Researcher: The target is a helix-turn-helix domain-containing protein from Porphyromonas, possibly just one domain of it, and the binder is an antibody Fv.

Target: MTAQEIQQEIGRLREEQKITKYKVIKDGVMSSTTAITNFESGAQTAQITTIERYLDYLGYKLEVVPQ

Starting design: VH: QVQLVQSGAEVKKPGSSVKVSCKASGGTLSNLIIGWVRQAPGQGLEWVGSVFPTYGTTNYARKFQGRVTITADKSSNIAYMELTSLRFEDTAVYYCAREFAIRIGNFILVNKGMMDVWGQGTTVTVSS VL: QSALTQPPSASGSPGQSVTISCTGTYNDVGYYNFVSWYQQHAGKVPKLMIFENRRRASGVPDRFSGSKSGNTASLTVSGLQAEDEADYYCSSYDYATDSVVFGGGTKLTVL

Here is the predicted structure of the unmutated complex.
């Protein structure tokens, strides 16, 4: 649930910054447009390291909020 | 739309403490990270530390570790920076600023170093 | 004591272009971290001009542009105007120290 929402937000951040899926691949962050589409849909939870790598690419750090 | 308004100028003696306030309006502190940056006369900008009010999490520049306490009161929408054991070189303008962040569930996505809203600054003069 | 290196001064005549450099390390400017640029007129608060290496903040004229290559970020001010005379600071995040870092500042003079 939460990972799915983060993955979808990554997609929105990429689009807001006007970064194409092609540029994400060219910069070595993801392997293919299919991988990006599947990741950004949030249909399957990605590994935390993949989420953090993509966020770092977009200029964001992931922090945990305590209860 | 968020605005940060700081407390007034302070004149302090060496060895004393100062507590500067930073009140947010036009939004709440609950989703903000508040950073503190100082500028000594004729000098550049220097990061002091930050607080995430929702968690109470703080991060201090090593130079200030042990002398600075940064807090936030979410109910009043005020963040505070307290600096103790004041020295002459602590004379500076102290700014609070918002660091941009996005909250998702139990996580936040932080764009560190992006301070888009700044308070007007608080002049702290340390003199004997 | 600044973590990022900027030239202490830069100058240009009206209408010229000036580029201000900001050099850090792999852990701050060279990593995927974004560089921000702030303008500060004398006696005023800093104002965010550029973020995410090259995005202009709202209301910033398009004659201000940013770029990053390797461990060096650059701010270019084209079509220089008298009002551009100010101090300019770069900022980034340093992964090694878990800290926000600033450059030492560059005083831009318009001749």
């Amino acid at each position: 649930m939460t990972a799915q929402e983060i993955q979808q937000e990554i997609g929105r951040l990429r689009e807001e910054q006007k970064i194409t899926k092609y540029k994400v691949i060219k910069d070595g962050v993801m392997s293919s447009t299919t991988a990006i589409t599947n990741f950004e849909s949030g249909a399957q939870t990605a590994q935390i390291t993949t989420i953090e790598r993509y966020l770092d690419y977009l200029g964001y750090k992931l922090e945990v909020v305590p209860q | 739309q968020v605005q940060l308004v700081q407390s007034g100028a302070e004149v302090k003696k060496p060895g004393s403490s100062v507590k500067v306030s930073c009140k947010a309006s036009g939004g709440t502190l609950s989703n903000l990270i508040i950073g503190w940056v100082r500028q000594a006369p004729g000098q550049g900008l220097e990061w002091v530390g930050s607080v995430f009010p929702t968690y109470g999490t703080t991060n201090y520049a090593r130079k200030f570790q042990g002398r600075v306490t940064i807090t936030a009161d979410k109910s009043s929408n005020i963040a505070y920076m307290e600096l103790t054991s004041l020295r002459f070189e602590d004379t500076a303008v102290y700014y609070c600023a918002r660091e941009f962040a996005i909250r998702i569930g139990n996580f936040i996505l932080v764009n560190k170093g992006m301070m888009d809203v700044w308070g007007q600054g608080t002049t702290v003069t340390v003199s004997s | 004591q600044s973590a990022l290196t900027q030239p202490p001064s830069a100058s240009g005549s009206p209408g010229q272009s000036v580029t201000i450099s900001c050099t850090g390390t792999y852990n701050d400017v060279g990593y995927y971290n974004f560089v921000s640029w702030y303008q500060q007129h004398a006696g005023k608060v800093p104002k965010l001009m550029i973020f995410e290496n090259r995005r202009r903040a709202s209301g910033v004229p398009d004659r201000f542009s940013g770029s990053k290559s390797g461990n060096t970020a650059s701010l270019t001010v084209s079509g220089l105007q008298a009002e551009d005379e100010a101090d300019y600071y770069c900022s980034s995040y340093d992964y090694a120290t878990d800290s926000v870092v600033f450059g030492g500042g560059t005083k831009l003079t318009v001749l």

How does the binder sit?

Modeller: Structures and outcomes here are computed, so every effect on binding is a prediction. Numbering is sequential along each chain; H: and L: mark the heavy and light chains, and target residues have no prefix.

CDR-H3 makes most of the contacts. The backbones of H:N106, H:I108 and H:V110 hydrogen-bond to those of V65, E63 and K61, like adjacent strands. H:I104, H:F107 and H:L109 lie against the helical surface around I6, E9 and L55, while H:I102 and H:N111 meet Y60. In CDR-L1, L:Y32 rests against Y57 and L:F34 against Q17.

Researcher: What does L:Y32->Q do?

Modeller: Predicted binding is about the same. Glutamine lies against Y57 as tyrosine does, so an aromatic ring seems unnecessary here. The starting design remains the working design.

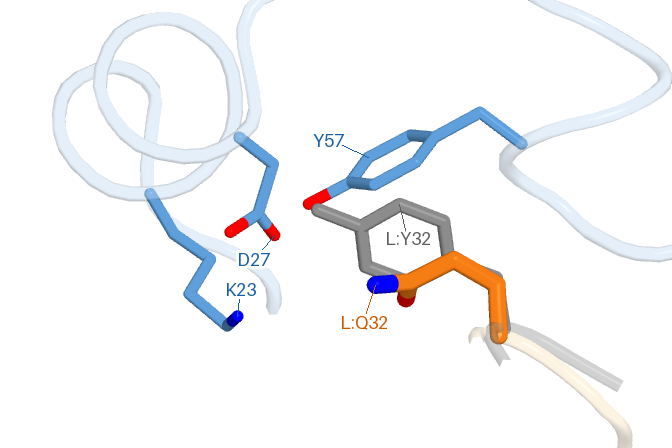
L:Y32->Q near Y57 and D27, with the old binder laid onto the new pose, the old side chain gray, the new one orange and target residues blue. Dashes in these pictures mark polar contacts in a single prediction; some don't hold up in repeat predictions, and the text doesn't count them.

Researcher: What about H:L109->R, in CDR-H3?

Modeller: It is less likely to bind, by the model. Leucine sits against E9 and L55, whereas the arginine variant cannot be placed reliably. A long, charged side chain probably suits this partly nonpolar site poorly, even with a glutamate nearby.

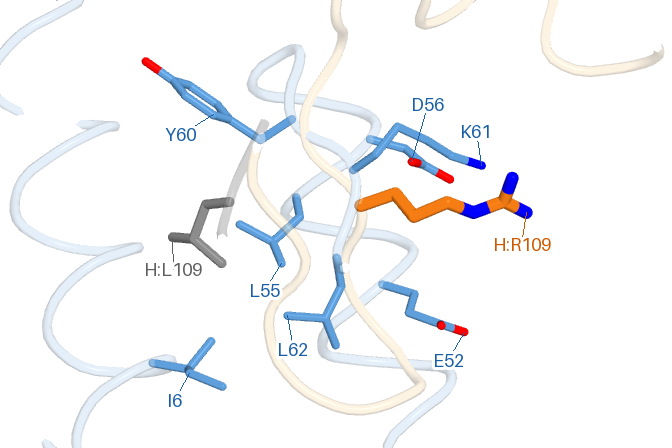
H:L109->R overlaid on the earlier pose, near I6, L55 and Y60.

Researcher: And H:I102->L/L:Y32->F?

Modeller: The calculation disfavors the pair. The original residues touch Y60 and Y57 respectively, but the variant has no dependable pose. One substitution moves a branch and the other removes a hydroxyl, and their effects cannot be separated.

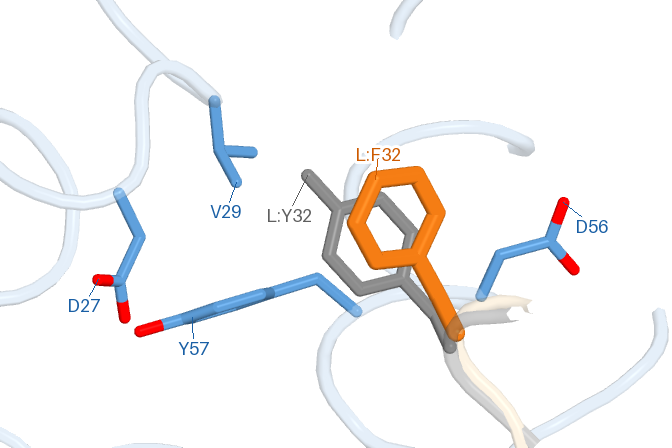
L:Y32->F overlaid on the earlier pose, near D27, D56 and Y57.

Researcher: How does H:P53->A/L:Y32->Q fare?

Modeller: It is predicted to bind better and becomes the working design. L:Q32 still meets Y57, and neither proline nor alanine at H:53, in CDR-H2, touches the target consistently. Elsewhere, H:Y55 gains a hydrogen bond to the V64 backbone, and L:R55 a salt bridge with E16. Since glutamine alone is neutral, the alanine appears to make the difference, at least in this pairing, perhaps by letting its loop settle differently.

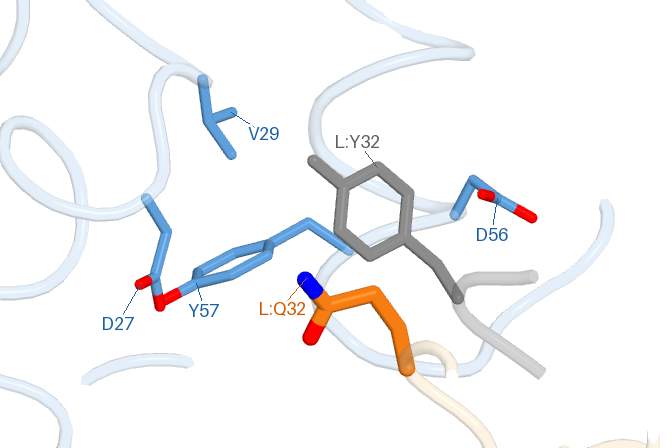
L:Y32->Q beside D27, D56 and Y57.

Researcher: What comes of H:I108->L, in CDR-H3?

Modeller: The calculation favors it, and it joins the working design. Leucine keeps the backbone hydrogen bond with E63 and the contact with V65. It no longer leans against E63, and H:I102 loses touch with E9, so the contacts offer no clear reason for the gain.

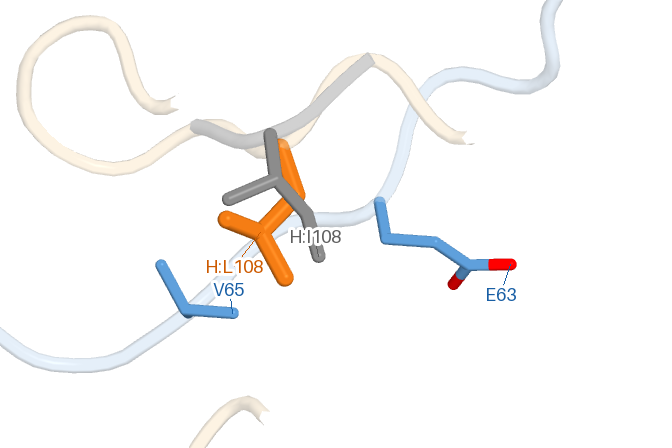
H:I108->L beside E63 and V65.

Researcher: And H:I104->R, in the same loop?

Modeller: This variant is predicted to bind worse. Isoleucine covers E5, I6 and E9. Arginine reaches M1 and forms a salt bridge with E9, but comes close to the positive R12, while H:F107 loses T2. The ion pair apparently cannot offset that repulsion and the lost packing against the helix.

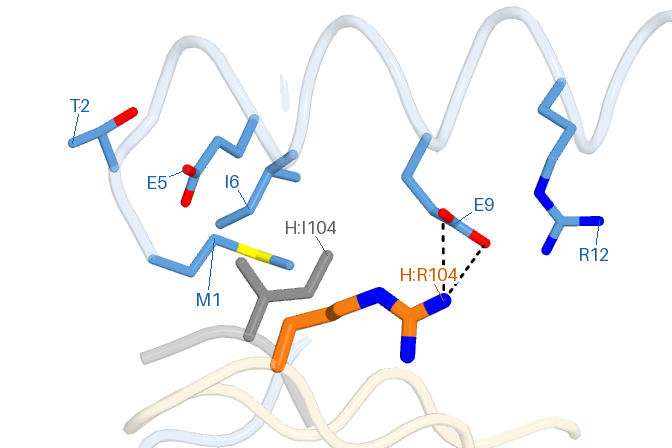
H:I104->R among M1, E5, I6, E9 and R12.

Researcher: What happens with L:F34->K, in CDR-L1?

Modeller: By the model, it is far more likely to bind, and the working design takes it on. In the preceding design, phenylalanine touches Q17, L58, G59 and Y60. Lysine stays against L58 and G59 and hydrogen-bonds to Q17 and the Y57 backbone. Its amine probably suits the free carbonyl oxygens at this helix end, which a phenyl ring cannot satisfy. L:E52 also gains a hydrogen bond to Q17, H:F100 meets Y60, and H:I102 regains E9.

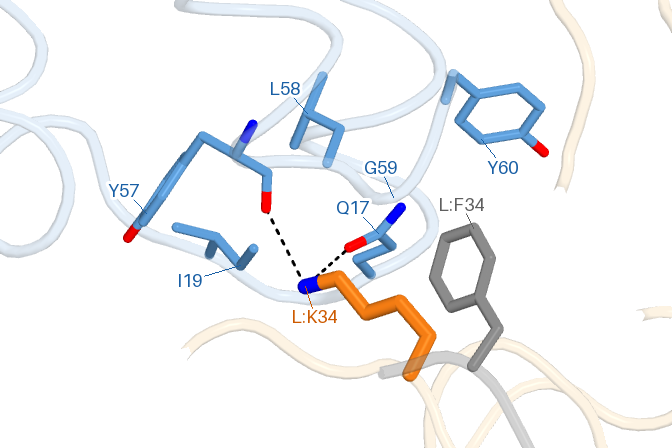
L:F34->K among Q17, Y57, L58, G59 and Y60.

Researcher: How about H:F52->Y/H:T54->R, both in CDR-H2?

Modeller: The pair is strongly disfavored by the calculation. Tyrosine adds a hydrogen bond to E63 but gives up phenylalanine's contact with V65. Arginine only grazes V65, whereas threonine rests against P66. Hydrogen bonds from H:R103 to the P66 backbone, L:K34 to the Y57 backbone and L:E52 to Q17 also disappear. The binder may be shifting, though neither substitution can be singled out.

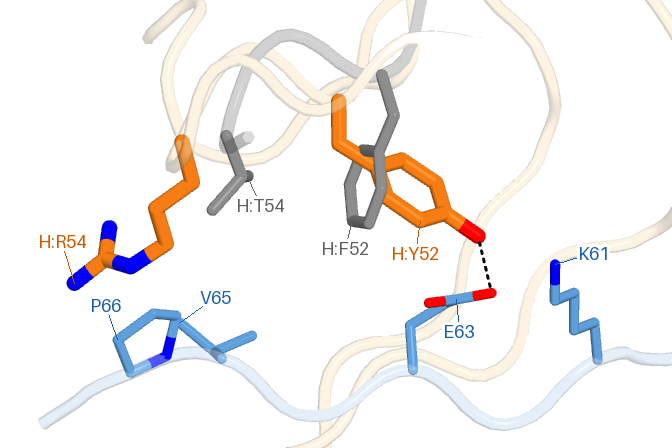
H:F52->Y/H:T54->R near E63, V65 and P66.

Researcher: What does H:L109->T/H:K112->L do in CDR-H3?

Modeller: Predicted binding is much worse. In the working design, H:L109 meets L55 and H:K112 lies against the like-charged K61; the variant finds no trustworthy placement. Threonine may be too small and polar to replace leucine, and any benefit from removing the lysine's charge is hidden.

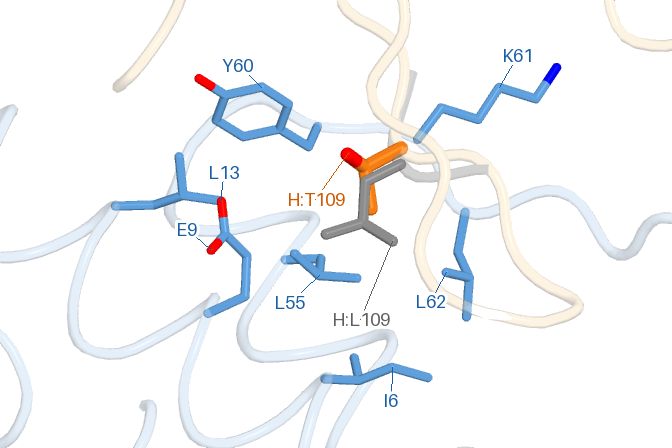
H:L109->T near I6, L13, L55 and Y60.

Researcher: And H:Y55->L/H:L109->I?

Modeller: It is far less likely to bind, by the model. Leucine at H:55 touches P66 instead of V64 and cannot make tyrosine's hydrogen bond to the V64 backbone. Isoleucine keeps L55 and adds E9 and Y60, and H:K112 gains a salt bridge with E63. However, H:N31 loses V65, H:F52 loses E63 and H:I102 loses L13. Those losses may outweigh the gains, but either substitution could be responsible.

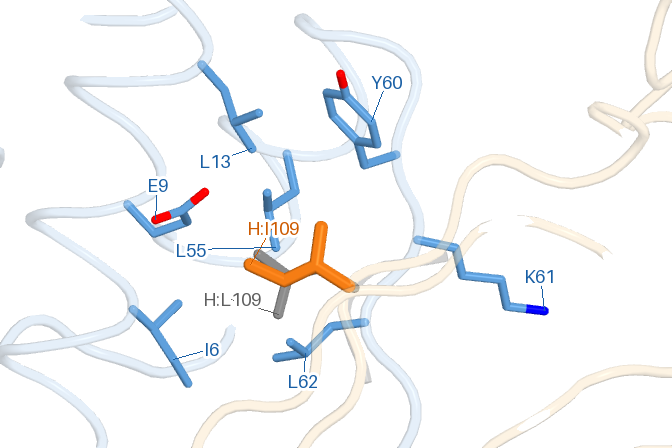
H:L109->I among E9, L13, L55 and Y60.

Researcher: What about H:F52->H alone?

Modeller: The calculation heavily disfavors it. Phenylalanine lies across E63 and V65, while histidine holds no lasting contact. The H:R103, L:K34 and L:E52 hydrogen bonds lost in the variant with tyrosine here vanish again. Both results suggest that a nonpolar ring against the strand helps seat the whole binder.

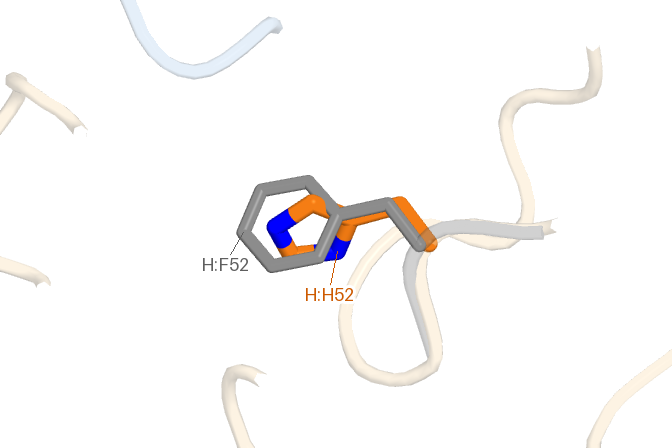
H:F52->H with the old binder laid onto the new pose and no target residue close enough to draw.

Researcher: How does H:F107->L/L:S99->R turn out?

Modeller: It is predicted to bind worse. Leucine touches T2, I6, L62 and V64, just as phenylalanine does, and H:L109 picks up I6. In CDR-L3, neither serine nor arginine engages the target steadily. Leucine may fill the hydrophobic site less fully, but an indirect effect of the arginine is also possible.

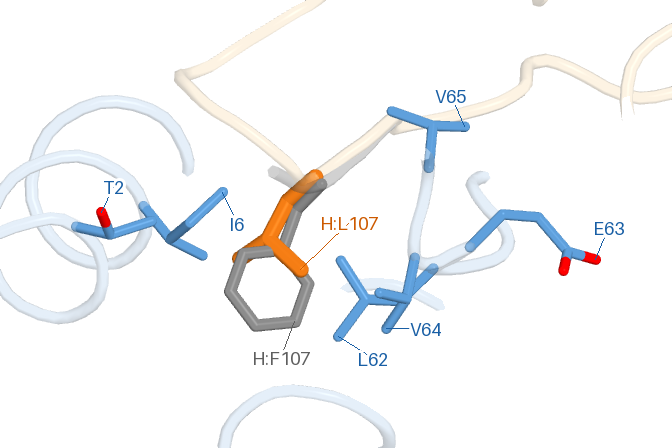
H:F107->L among T2, I6, L62 and V64.

Researcher: And H:L109->Y/L:Y95->G?

Modeller: The model makes binding much less likely. The working design has H:L109 against L55 and L:Y95 just brushing D56 and G59, but the variant's pose is uncertain. Tyrosine could crowd the leucine's site, or glycine could loosen CDR-L3.

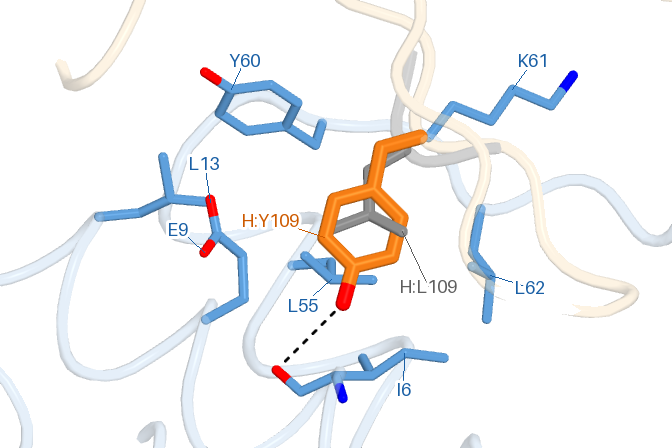
H:L109->Y near I6, L13, L55 and Y60.

Researcher: What does L:Y31->G do in CDR-L1?

Modeller: The calculation has no real preference, so the working design keeps tyrosine. Neither residue makes a persistent target contact, which probably explains the tolerance. H:K112 no longer sits close to the charge of K61, with no evident benefit.

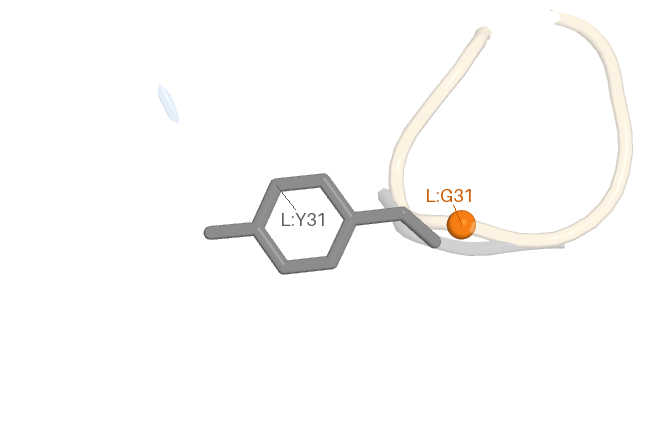
L:Y31->G, with no target residue close enough to draw.

Researcher: What about H:L108->F?

Modeller: It is predicted to bind far worse. The backbone bond with E63 and the V65 contact survive, but H:N31 loses V65, H:T54 loses P66 and H:I102 loses Y60. New interactions, including a salt bridge from L:D98 to K61, do not appear to compensate. The bulkier ring probably displaces the surrounding loops.

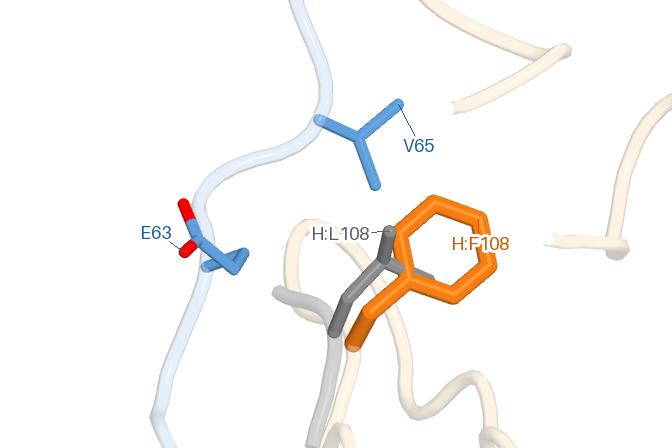
H:L108->F beside E63 and V65.

Researcher: And the reversion H:L108->I?

Modeller: Predicted binding hardly changes, and leucine stays. Isoleucine keeps the backbone bond and the V65 contact and again leans against E63, while the charges of H:K112 and K61 separate. Leucine's earlier advantage does not show in this background, so either aliphatic residue seems to fit.

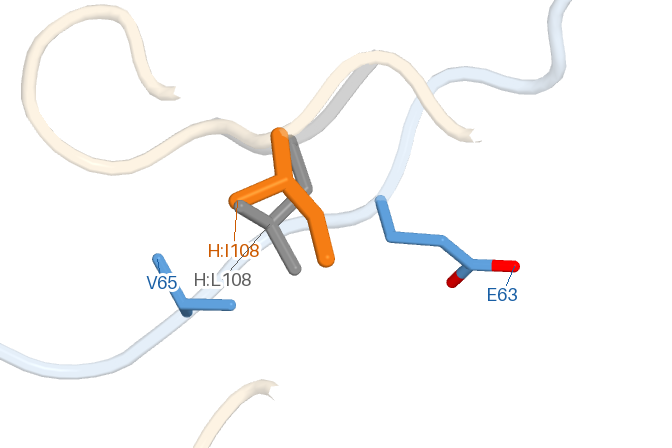
H:L108->I beside E63 and V65.

Researcher: How does H:L108->P fare?

Modeller: It is strongly disfavored by the calculation, and no reliable pose emerges. Leucine touches V65 and pairs with the E63 backbone. Proline lacks an amide hydrogen and restricts the chain, so it probably disrupts that pairing.

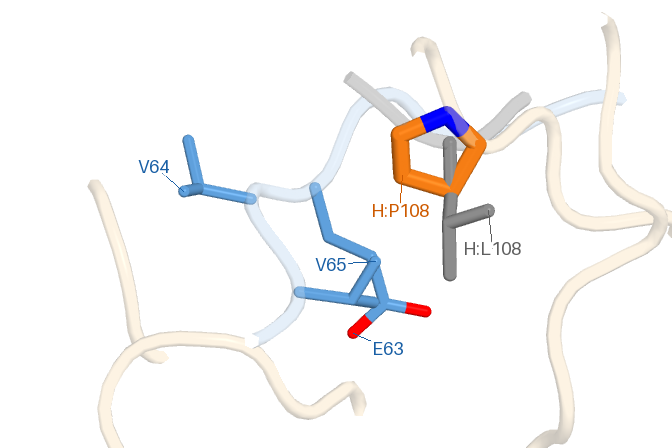
H:L108->P near E63, V64 and V65.

Researcher: What happens with L:R55->H, in CDR-L2?

Modeller: It is less likely to bind, by the model. Arginine lies along E16 and Q17 and forms a salt bridge with E16. Histidine, shorter and mostly uncharged, touches E16 and hydrogen-bonds to its backbone instead. L:Q32 gains a hydrogen bond to D27 and L:R54 one to the Q17 backbone, but the L:K34 bond to Y57 and the L:E52 bond to Q17 are lost. Arginine's reach and charge seem to support this polar network.

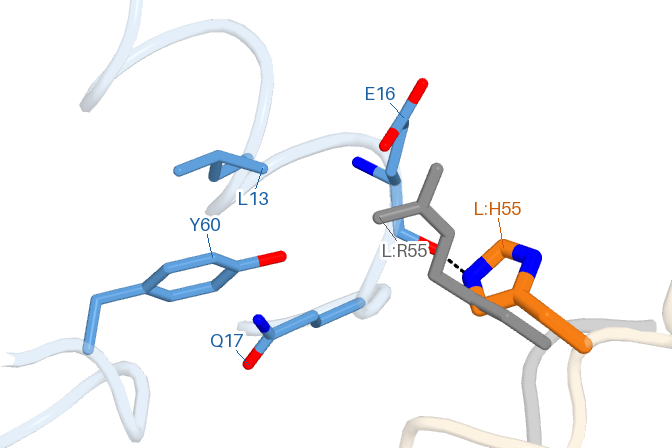
L:R55->H near L13, E16, Q17 and Y60.

Researcher: Which design comes out best overall?

Modeller: The one carrying H:P53->A/H:I108->L/L:Y32->Q/L:F34->K. It is predicted to bind far better than the start, and its modelled interface is confident.

Final design: VH: QVQLVQSGAEVKKPGSSVKVSCKASGGTLSNLIIGWVRQAPGQGLEWVGSVFATYGTTNYARKFQGRVTITADKSSNIAYMELTSLRFEDTAVYYCAREFAIRIGNFLLVNKGMMDVWGQGTTVTVSS VL: QSALTQPPSASGSPGQSVTISCTGTYNDVGYQNKVSWYQQHAGKVPKLMIFENRRRASGVPDRFSGSKSGNTASLTVSGLQAEDEADYYCSSYDYATDSVVFGGGTKLTVL

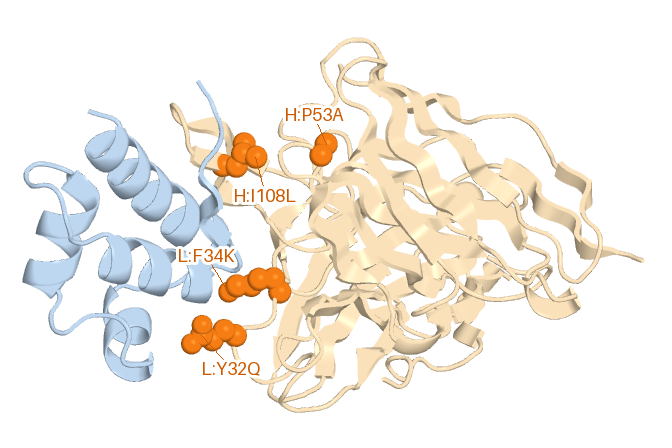
The whole final complex, with the target pale blue, the binder pale orange and side chains that differ from the start as orange spheres.

Researcher: So what does this target want from a binder?

Modeller: The predictions favor a CDR-H3 that pairs with the backbone from K61 to V65, with leucine or isoleucine at H:108. Nonpolar side chains cover the surface alongside: H:I104 at I6 and E9, H:L109 at L55, and H:F107 and H:I102 near V64 and Y60 respectively, though those last two are changed only in pairs. CDR-H2 does best with phenylalanine at H:52, and the favored design has alanine at H:53 and H:Y55 bonding to the V64 backbone.

On the light chain, the predictions favor long, positive side chains: lysine at L:34 for Q17 and the Y57 backbone, and arginine at L:55 for E16. L:31 tolerates glycine and L:32 glutamine. They argue against arginine at H:104 or H:109, a more polar ring at H:52, phenylalanine or proline at H:108, and trading established packing for a new hydrogen bond or salt bridge.